User: The target is an HTH hxlR-type domain-containing protein from Bacillota, possibly a single domain of it, and the binder is a nanobody.

Target sequence: MQQTEETELFVECPVASVQKVVRGKWSMVILSFLRHKTLRFGALSRKMPMVTQANLTKELRMLESYGLIHREVYPQVPPKVEYSLTEMGHKFMPVLDALETFASTYESENEKVVNP

Starting nanobody: QVQLQESGGGLVQPGSSLRLSCAASGFTFSEYSMHWVRQAPGKGPEWVSSILYLLGLINYATSVKGRFSISRDNPSKTLYLQMNSLRPEDSAVYYCAADGPYDDSEEPGGYTYRGQGTQVTVSS

In silico complex, binder last:
Amino acid sequence: MQQTEETELFVECPVASVQKVVRGKWSMVILSFLRHKTLRFGALSRKMPMVTQANLTKELRMLESYGLIHREVYPQVPPKVEYSLTEMGHKFMPVLDALETFASTYESENEKVVNP
Amino acid sequence: QVQLQESGGGLVQPGSSLRLSCAASGFTFSEYSMHWVRQAPGKGPEWVSSILYLLGLINYATSVKGRFSISRDNPSKTLYLQMNSLRPEDSAVYYCAADGPYDDSEEPGGYTYRGQGTQVTVSS
């Protein structure tokens, strides 16, 4: 017996991995903030008032799982948690620069409102 | 010297429209995310809308979505809020706020810069 729906799932595509990063609703925004400075959760939350703390946590975990950010926990009271770009995260910045350039052109020629 | 100066507030009847403006100076406007925050008497600050510097991403509080429209004009360093179908519960002082890319403050509801506000009053 053959399950046709599952035979196509064994191939991994490097483009699909990059595509996952750009498909995240807040992934690129978080990376953009972290390109400037290592930030704690509270600072990221303050910069993104439209994002719930639960959703921000989810996005940060996802970016960590992709290897683009590093989460550092300092054992103090209260604990200090910082987020920073990894080496791979820094290598993503030229892609983000290209997207920002395109977005500026696209927005000036098309009036769009982006609602998450 | 950084300045954010709001204008366009006033006293209007329910169902009316108002357009708020915020003139900015003293910083590289295009590099900052911009926000509208409002505060009604006896209440804490309430986030209304944002337009982020990255990709121009726009978002609204649920209470104003579909009625308010945020925009910015980087050449004129001006932020706008078009408020349609105004309700009495929209009455508040509306503040323009800016958040810098290097600001690592964790203060809830804090911003790098904030204006002095403009009063919007919606009543019969």

What is the site like?

Expert: It is mostly helical. Target M28, V29, P49 and M50 offer nonpolar surface, met by the nanobody's CDR2 loop and nearby residues. Target K37, R40, R46 and K47 form a basic patch facing the acidic CDR3 loop. Numbering is sequential along each chain and follows no antibody scheme. All structures and binding effects here are computed, not measured.

User: What does Y102V do to the starting nanobody?

Expert: Y102V is computed to be strongly unfavorable. The CDR3 tyrosine rests against target H36, while the valine variant cannot be placed reliably. A short, branched side chain may be a poor substitute for a ring beside the histidine.

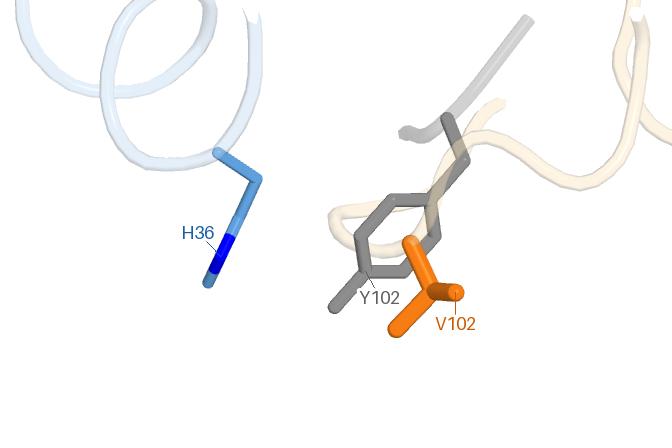
Y102V beside target H36, with the old side chain gray, the new one orange and target residues blue. In every panel, a dashed line is a polar contact in that particular model; some don't hold up in repeat predictions, and the text doesn't count them.

User: And S105A, in the same loop?

Expert: S105A ranks far worse than the start, with no dependable pose. The serine hydrogen-bonds to target R46 through its backbone, which alanine also has, so that contact alone does not explain the loss.

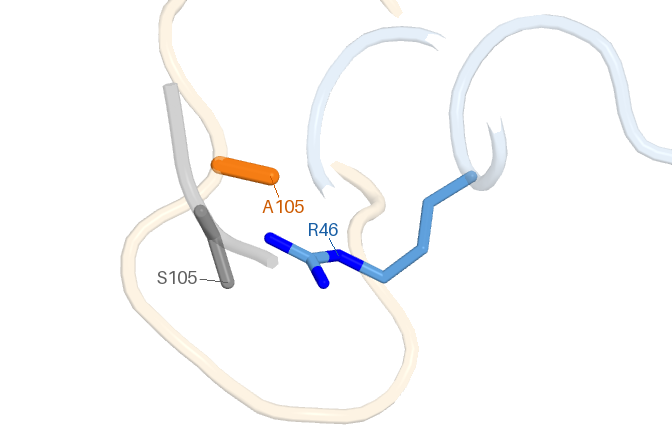
S105A shown with target R46.

User: What about Y53V in CDR2?

Expert: Y53V improves predicted binding and gives the best design so far. The tyrosine hydrogen-bonds to target S32 and H36 and lies against F33, whereas valine makes no lasting target contact. Lost contacts do not explain a gain, though fitting the bulky ring may cost more than its bonds repay.

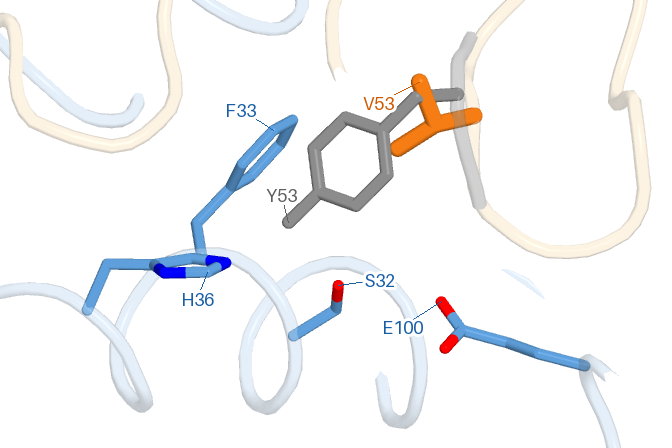
Y53V with target S32, F33, H36 and E100.

User: With V53 carried forward, how does T112Q fare?

Expert: T112Q is disfavored by the calculation. Either side chain at this CDR3 position only grazes target R46, but the backbone hydrogen bond from binder D103 to that arginine disappears, suggesting an indirect effect on the loop.

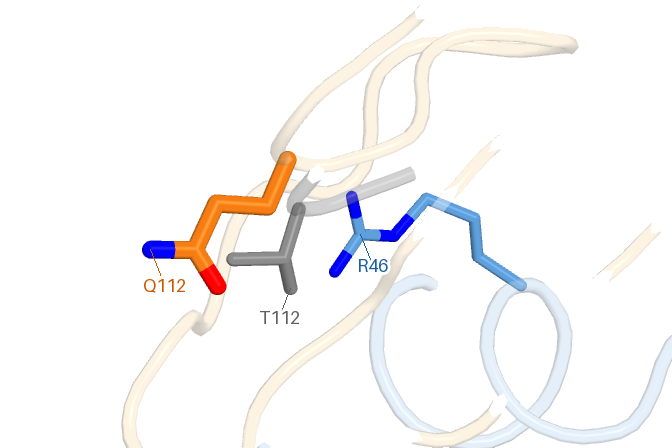
T112Q near target R46.

User: What happens with P101Q?

Expert: P101Q is predicted to destabilize the complex greatly. The proline sits against target H36, and with glutamine the binding arrangement is uncertain. Proline restricts the backbone, so it may hold CDR3 in a suitable shape.

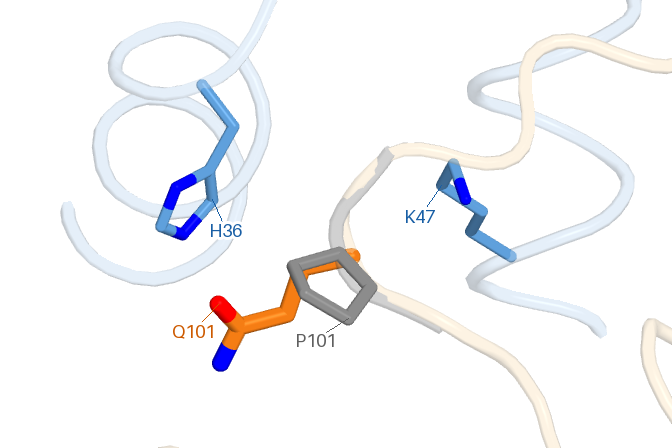
P101Q with target H36 and K47.

User: How about S105I?

Expert: S105I sharply reduces predicted binding. In the best design so far, the serine both touches target R46 and bonds to it through the backbone; the isoleucine variant has no trustworthy placement. Since alanine also fares badly, serine's small, polar side chain may support the loop's shape.

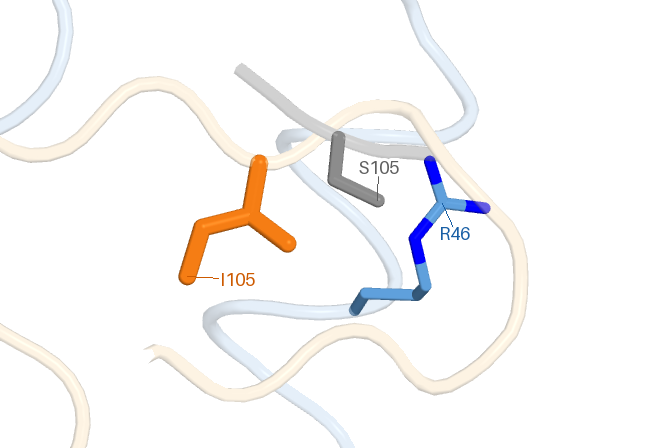
S105I beside target R46.

User: What does S50T do?

Expert: S50T is computed to be favorable and joins Y53V in the best design so far. This CDR2 serine only brushes target P49 and M50, while threonine settles against M50. Its extra methyl group plausibly improves the nonpolar fit, although binder L52 loses its own contact with that methionine.

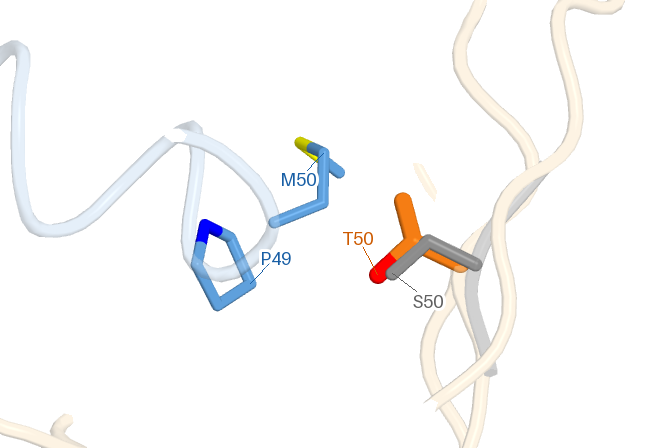
S50T with target P49 and M50.

User: And N59V on that background?

Expert: N59V ranks worse. The CDR2 asparagine reaches target W26 and M50, but valine keeps only M50. Binder L52 regains its contact with the methionine, which apparently does not make up for losing the tryptophan.

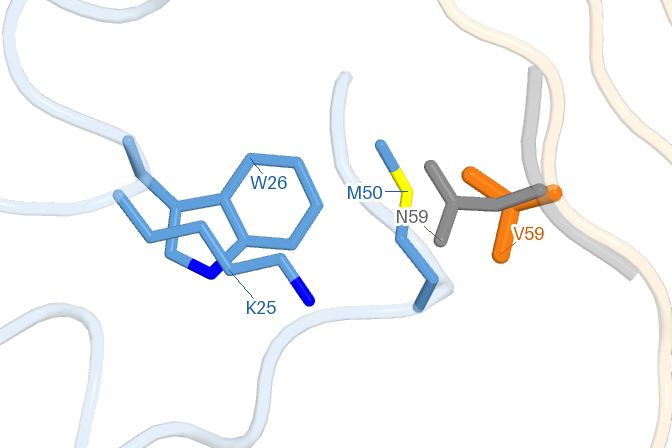
N59V with target K25, W26 and M50.

User: How does D104L compare?

Expert: The calculation strongly disfavors D104L. The CDR3 aspartate lies against target K37 and forms a salt bridge with it. Leucine yields no reliable pose, perhaps because it puts an uncharged, greasy group against the basic patch.

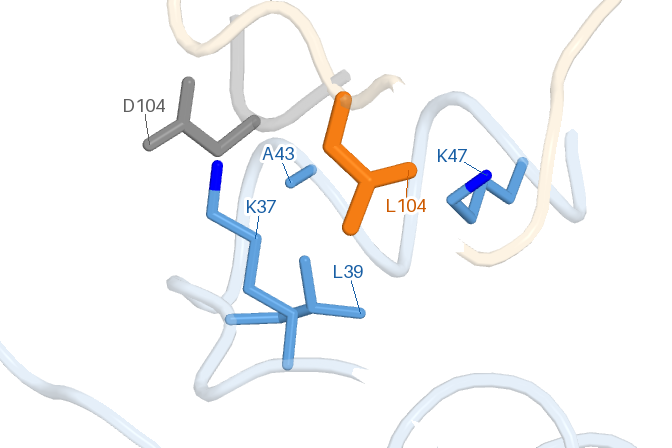
D104L among target K37, L39, A43 and K47.

User: What about G100H?

Expert: G100H ranks far worse. The backbone hydrogen bond to target K47 survives, but the nanobody shifts, and binder L54, P101 and E106 lose contact with target M28, H36 and A43, respectively. CDR3 may need glycine's small size or backbone freedom here.

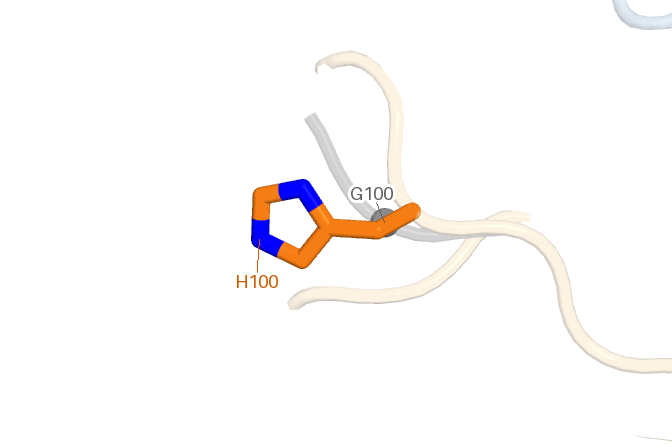
G100H, with no target residue near enough to be drawn.

User: What is the effect of L52D?

Expert: Predicted binding is greatly reduced by L52D. The CDR2 leucine covers target V29, whereas aspartate meets F33 and forms a salt bridge with K47 in a shifted pose. Binder L54 and L55 find new contacts, but binder H35, T50 and L54 separate from target P49, M50 and M28, respectively. The new charge pair seems a poor trade for the original nonpolar fit.

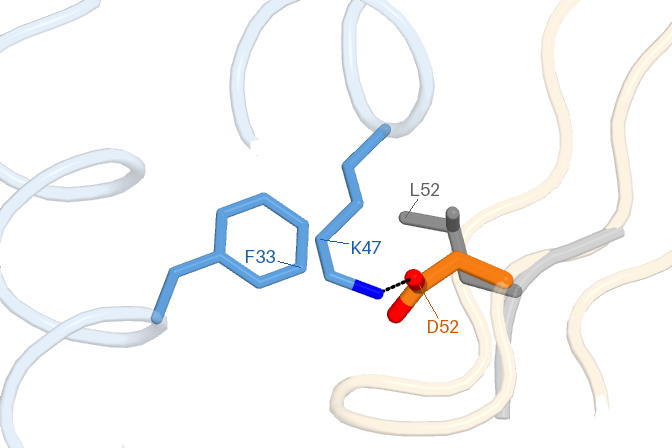
L52D with target F33 and K47, the old binder superimposed on the new pose.

User: And V53E?

Expert: V53E is computed to be highly unfavorable. Valine just skims target E100, and the glutamate variant cannot be positioned with confidence. Repulsion from that target glutamate, or the cost of partly burying a charge, could be responsible.

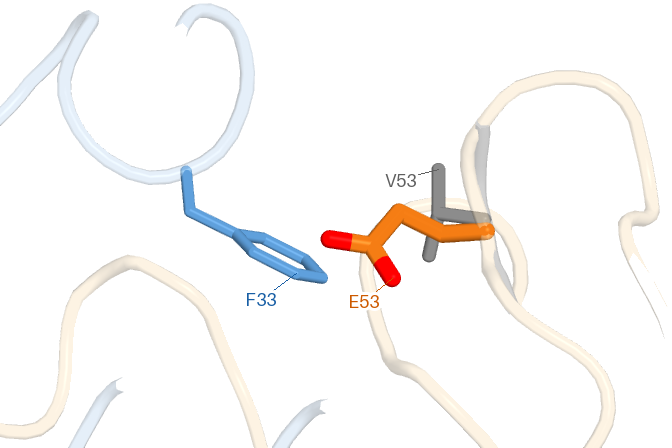
V53E near target F33.

User: How does E106S fare?

Expert: E106S reduces predicted binding. The CDR3 glutamate lies along target R40, G42 and A43, with a salt bridge to R40 and a hydrogen bond to the G42 backbone. Serine still touches G42 and bonds to the A43 backbone, but that probably cannot replace the charge pair.

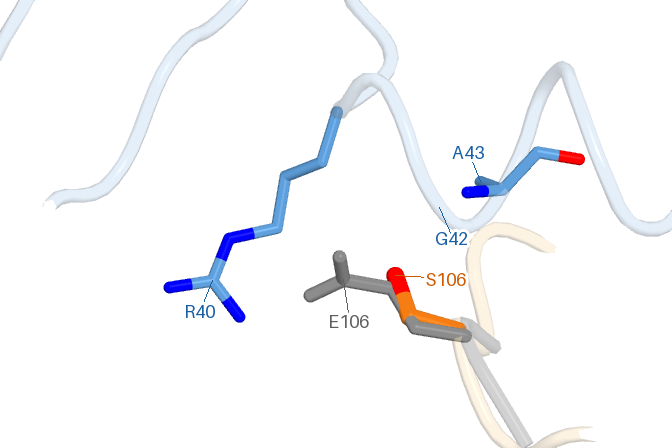
E106S with target R40, G42 and A43.

User: What about its neighbor, E107Y?

Expert: E107Y is predicted to destabilize the complex severely, and its pose is unresolved. The binder's glutamate has only a glancing contact with target R46, so direct contacts leave this large effect unexplained.

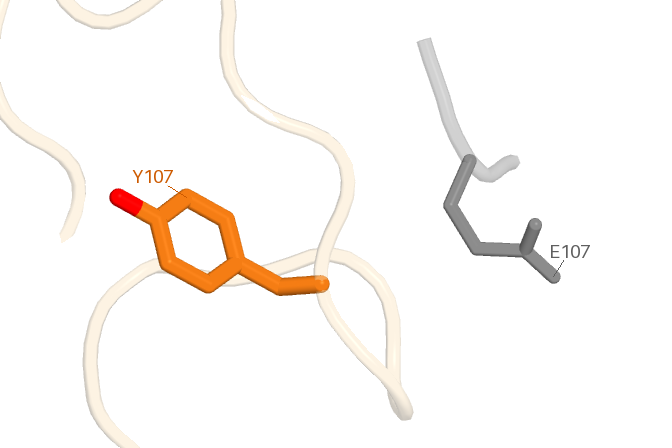
E107Y overlaid on the earlier design's pose, with no target residue close enough to draw.

User: Back in CDR2, what does L54K do?

Expert: L54K ranks far below the best design so far. Leucine nestles among target M28, V29, S32 and E100, while lysine gives no convincing arrangement. This partly nonpolar surface may tolerate a charge poorly, even with a glutamate nearby.

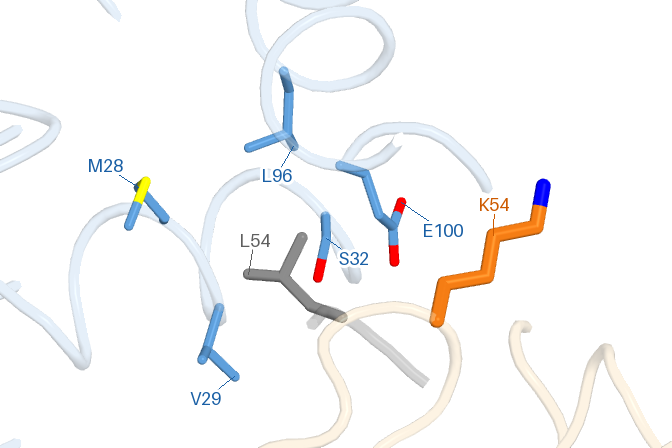
L54K overlaid on the earlier design's pose, with target M28, V29, S32, L96 and E100.

User: And L54R?

Expert: L54R is also strongly disfavored by the calculation. It replaces the same well-enclosed leucine and again leaves the placement uncertain. Together, the two variants suggest that a compact hydrophobic side chain suits this spot better than a long, positive one.

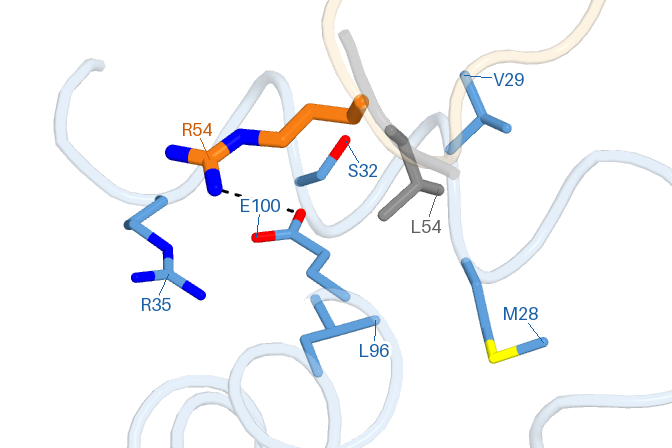
L54R with target M28, V29, S32, R35, L96 and E100.

User: How does L55F compare?

Expert: L55F is predicted to stabilize the complex and is carried forward with Y53V and S50T. The CDR2 leucine touches target E100 and hydrogen-bonds to it through the binder backbone. Phenylalanine keeps both interactions and also reaches target M28, L99 and A103, so its broader ring likely covers more nonpolar helix surface.

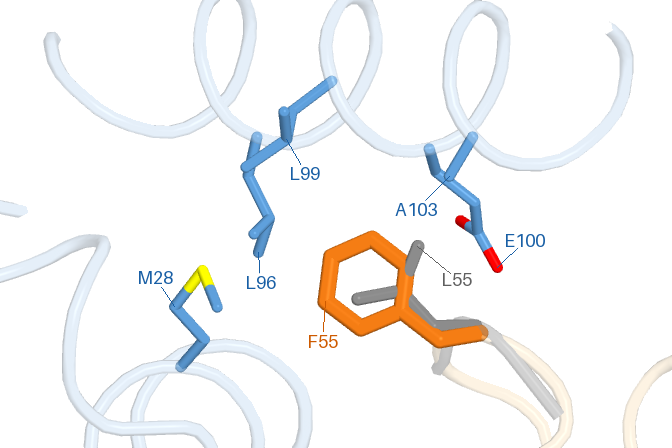
L55F with target M28, L96, L99, E100 and A103.

User: What happens with D104Y?

Expert: D104Y is computed to be very unfavorable. Tyrosine contacts target K37 and L39 but gives up the salt bridge to K37. Backbone hydrogen bonds also vanish from binder D103 and S105 to target R46, and from binder F55 to target E100. As with leucine, added bulk seems no substitute for the negative charge.

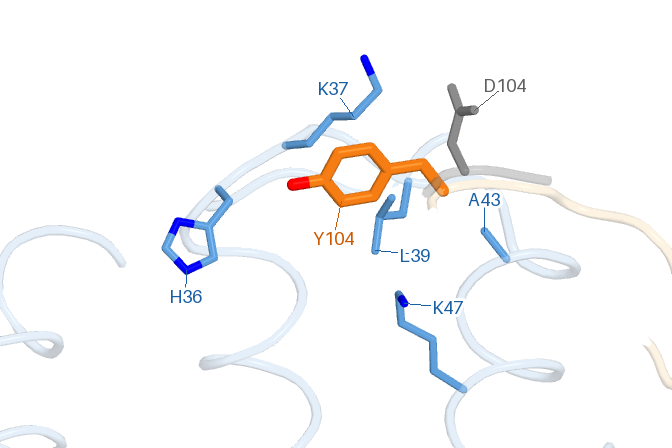
D104Y with target H36, K37, L39, A43 and K47.

User: And I58R?

Expert: Predicted binding is essentially unchanged by I58R, so isoleucine stays. This CDR2 residue hardly reaches target N115, and arginine finds no steady partner, consistent with a position at the edge of the interface.

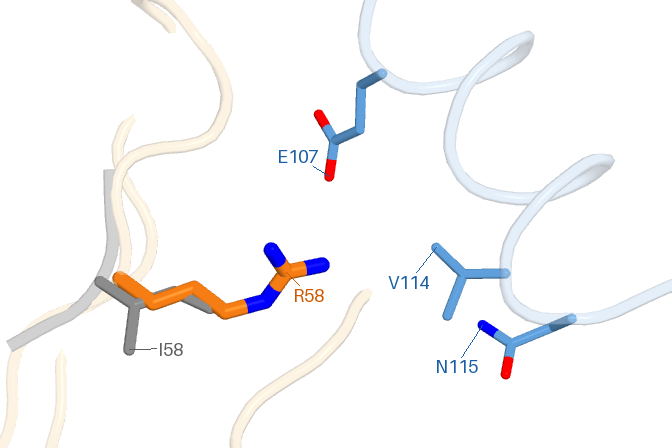
I58R with target E107, V114 and N115.

User: Which design is best overall?

Expert: The S50T+Y53V+L55F variant, which ranks far better than the start and has a confidently predicted interface.

Its sequence: QVQLQESGGGLVQPGSSLRLSCAASGFTFSEYSMHWVRQAPGKGPEWVSTILVLFGLINYATSVKGRFSISRDNPSKTLYLQMNSLRPEDSAVYYCAADGPYDDSEEPGGYTYRGQGTQVTVSS

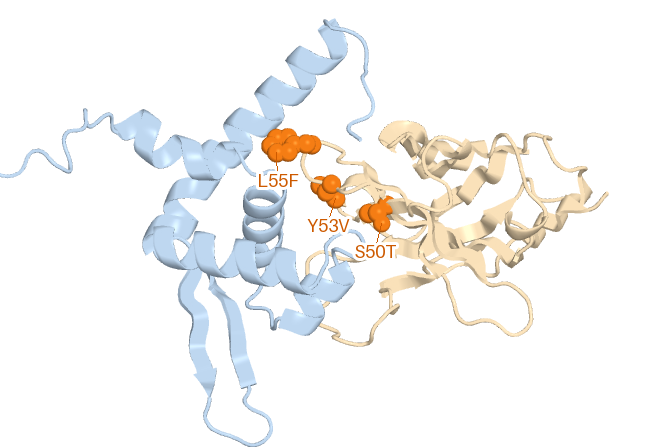
The whole final complex, with the target pale blue, the binder pale orange and the side chains of S50T+Y53V+L55F as orange spheres.

User: What does this target want from a binder?

Expert: The predictions favor close nonpolar packing from CDR2 and its surroundings. Binder L52, L54 and an aromatic F55 cover the helical surface around target M28, V29, L96, L99 and A103. Binder H35, W47 and T50 cover target P49 and M50, with binder N59 extending to target W26. At binder position 53, small, nonpolar valine is preferred to tyrosine or glutamate.

In CDR3, they favor acidic side chains facing the basic patch: binder D99 pairs with target R46 and K47, D103 with R46, D104 with K37, and E106 with R40, although no variant tests the first two. Binder P101 and Y102 supply rings against target H36, while G100 and S105 make backbone hydrogen bonds and may help shape the loop.

The predictions argue against the charges tried at binder positions 52 to 54, against removing the acids at 104, 106 and 107, and against disturbing G100, P101, Y102 or S105. An added salt bridge or a larger side chain appears to be of little use if it displaces the contacts around it.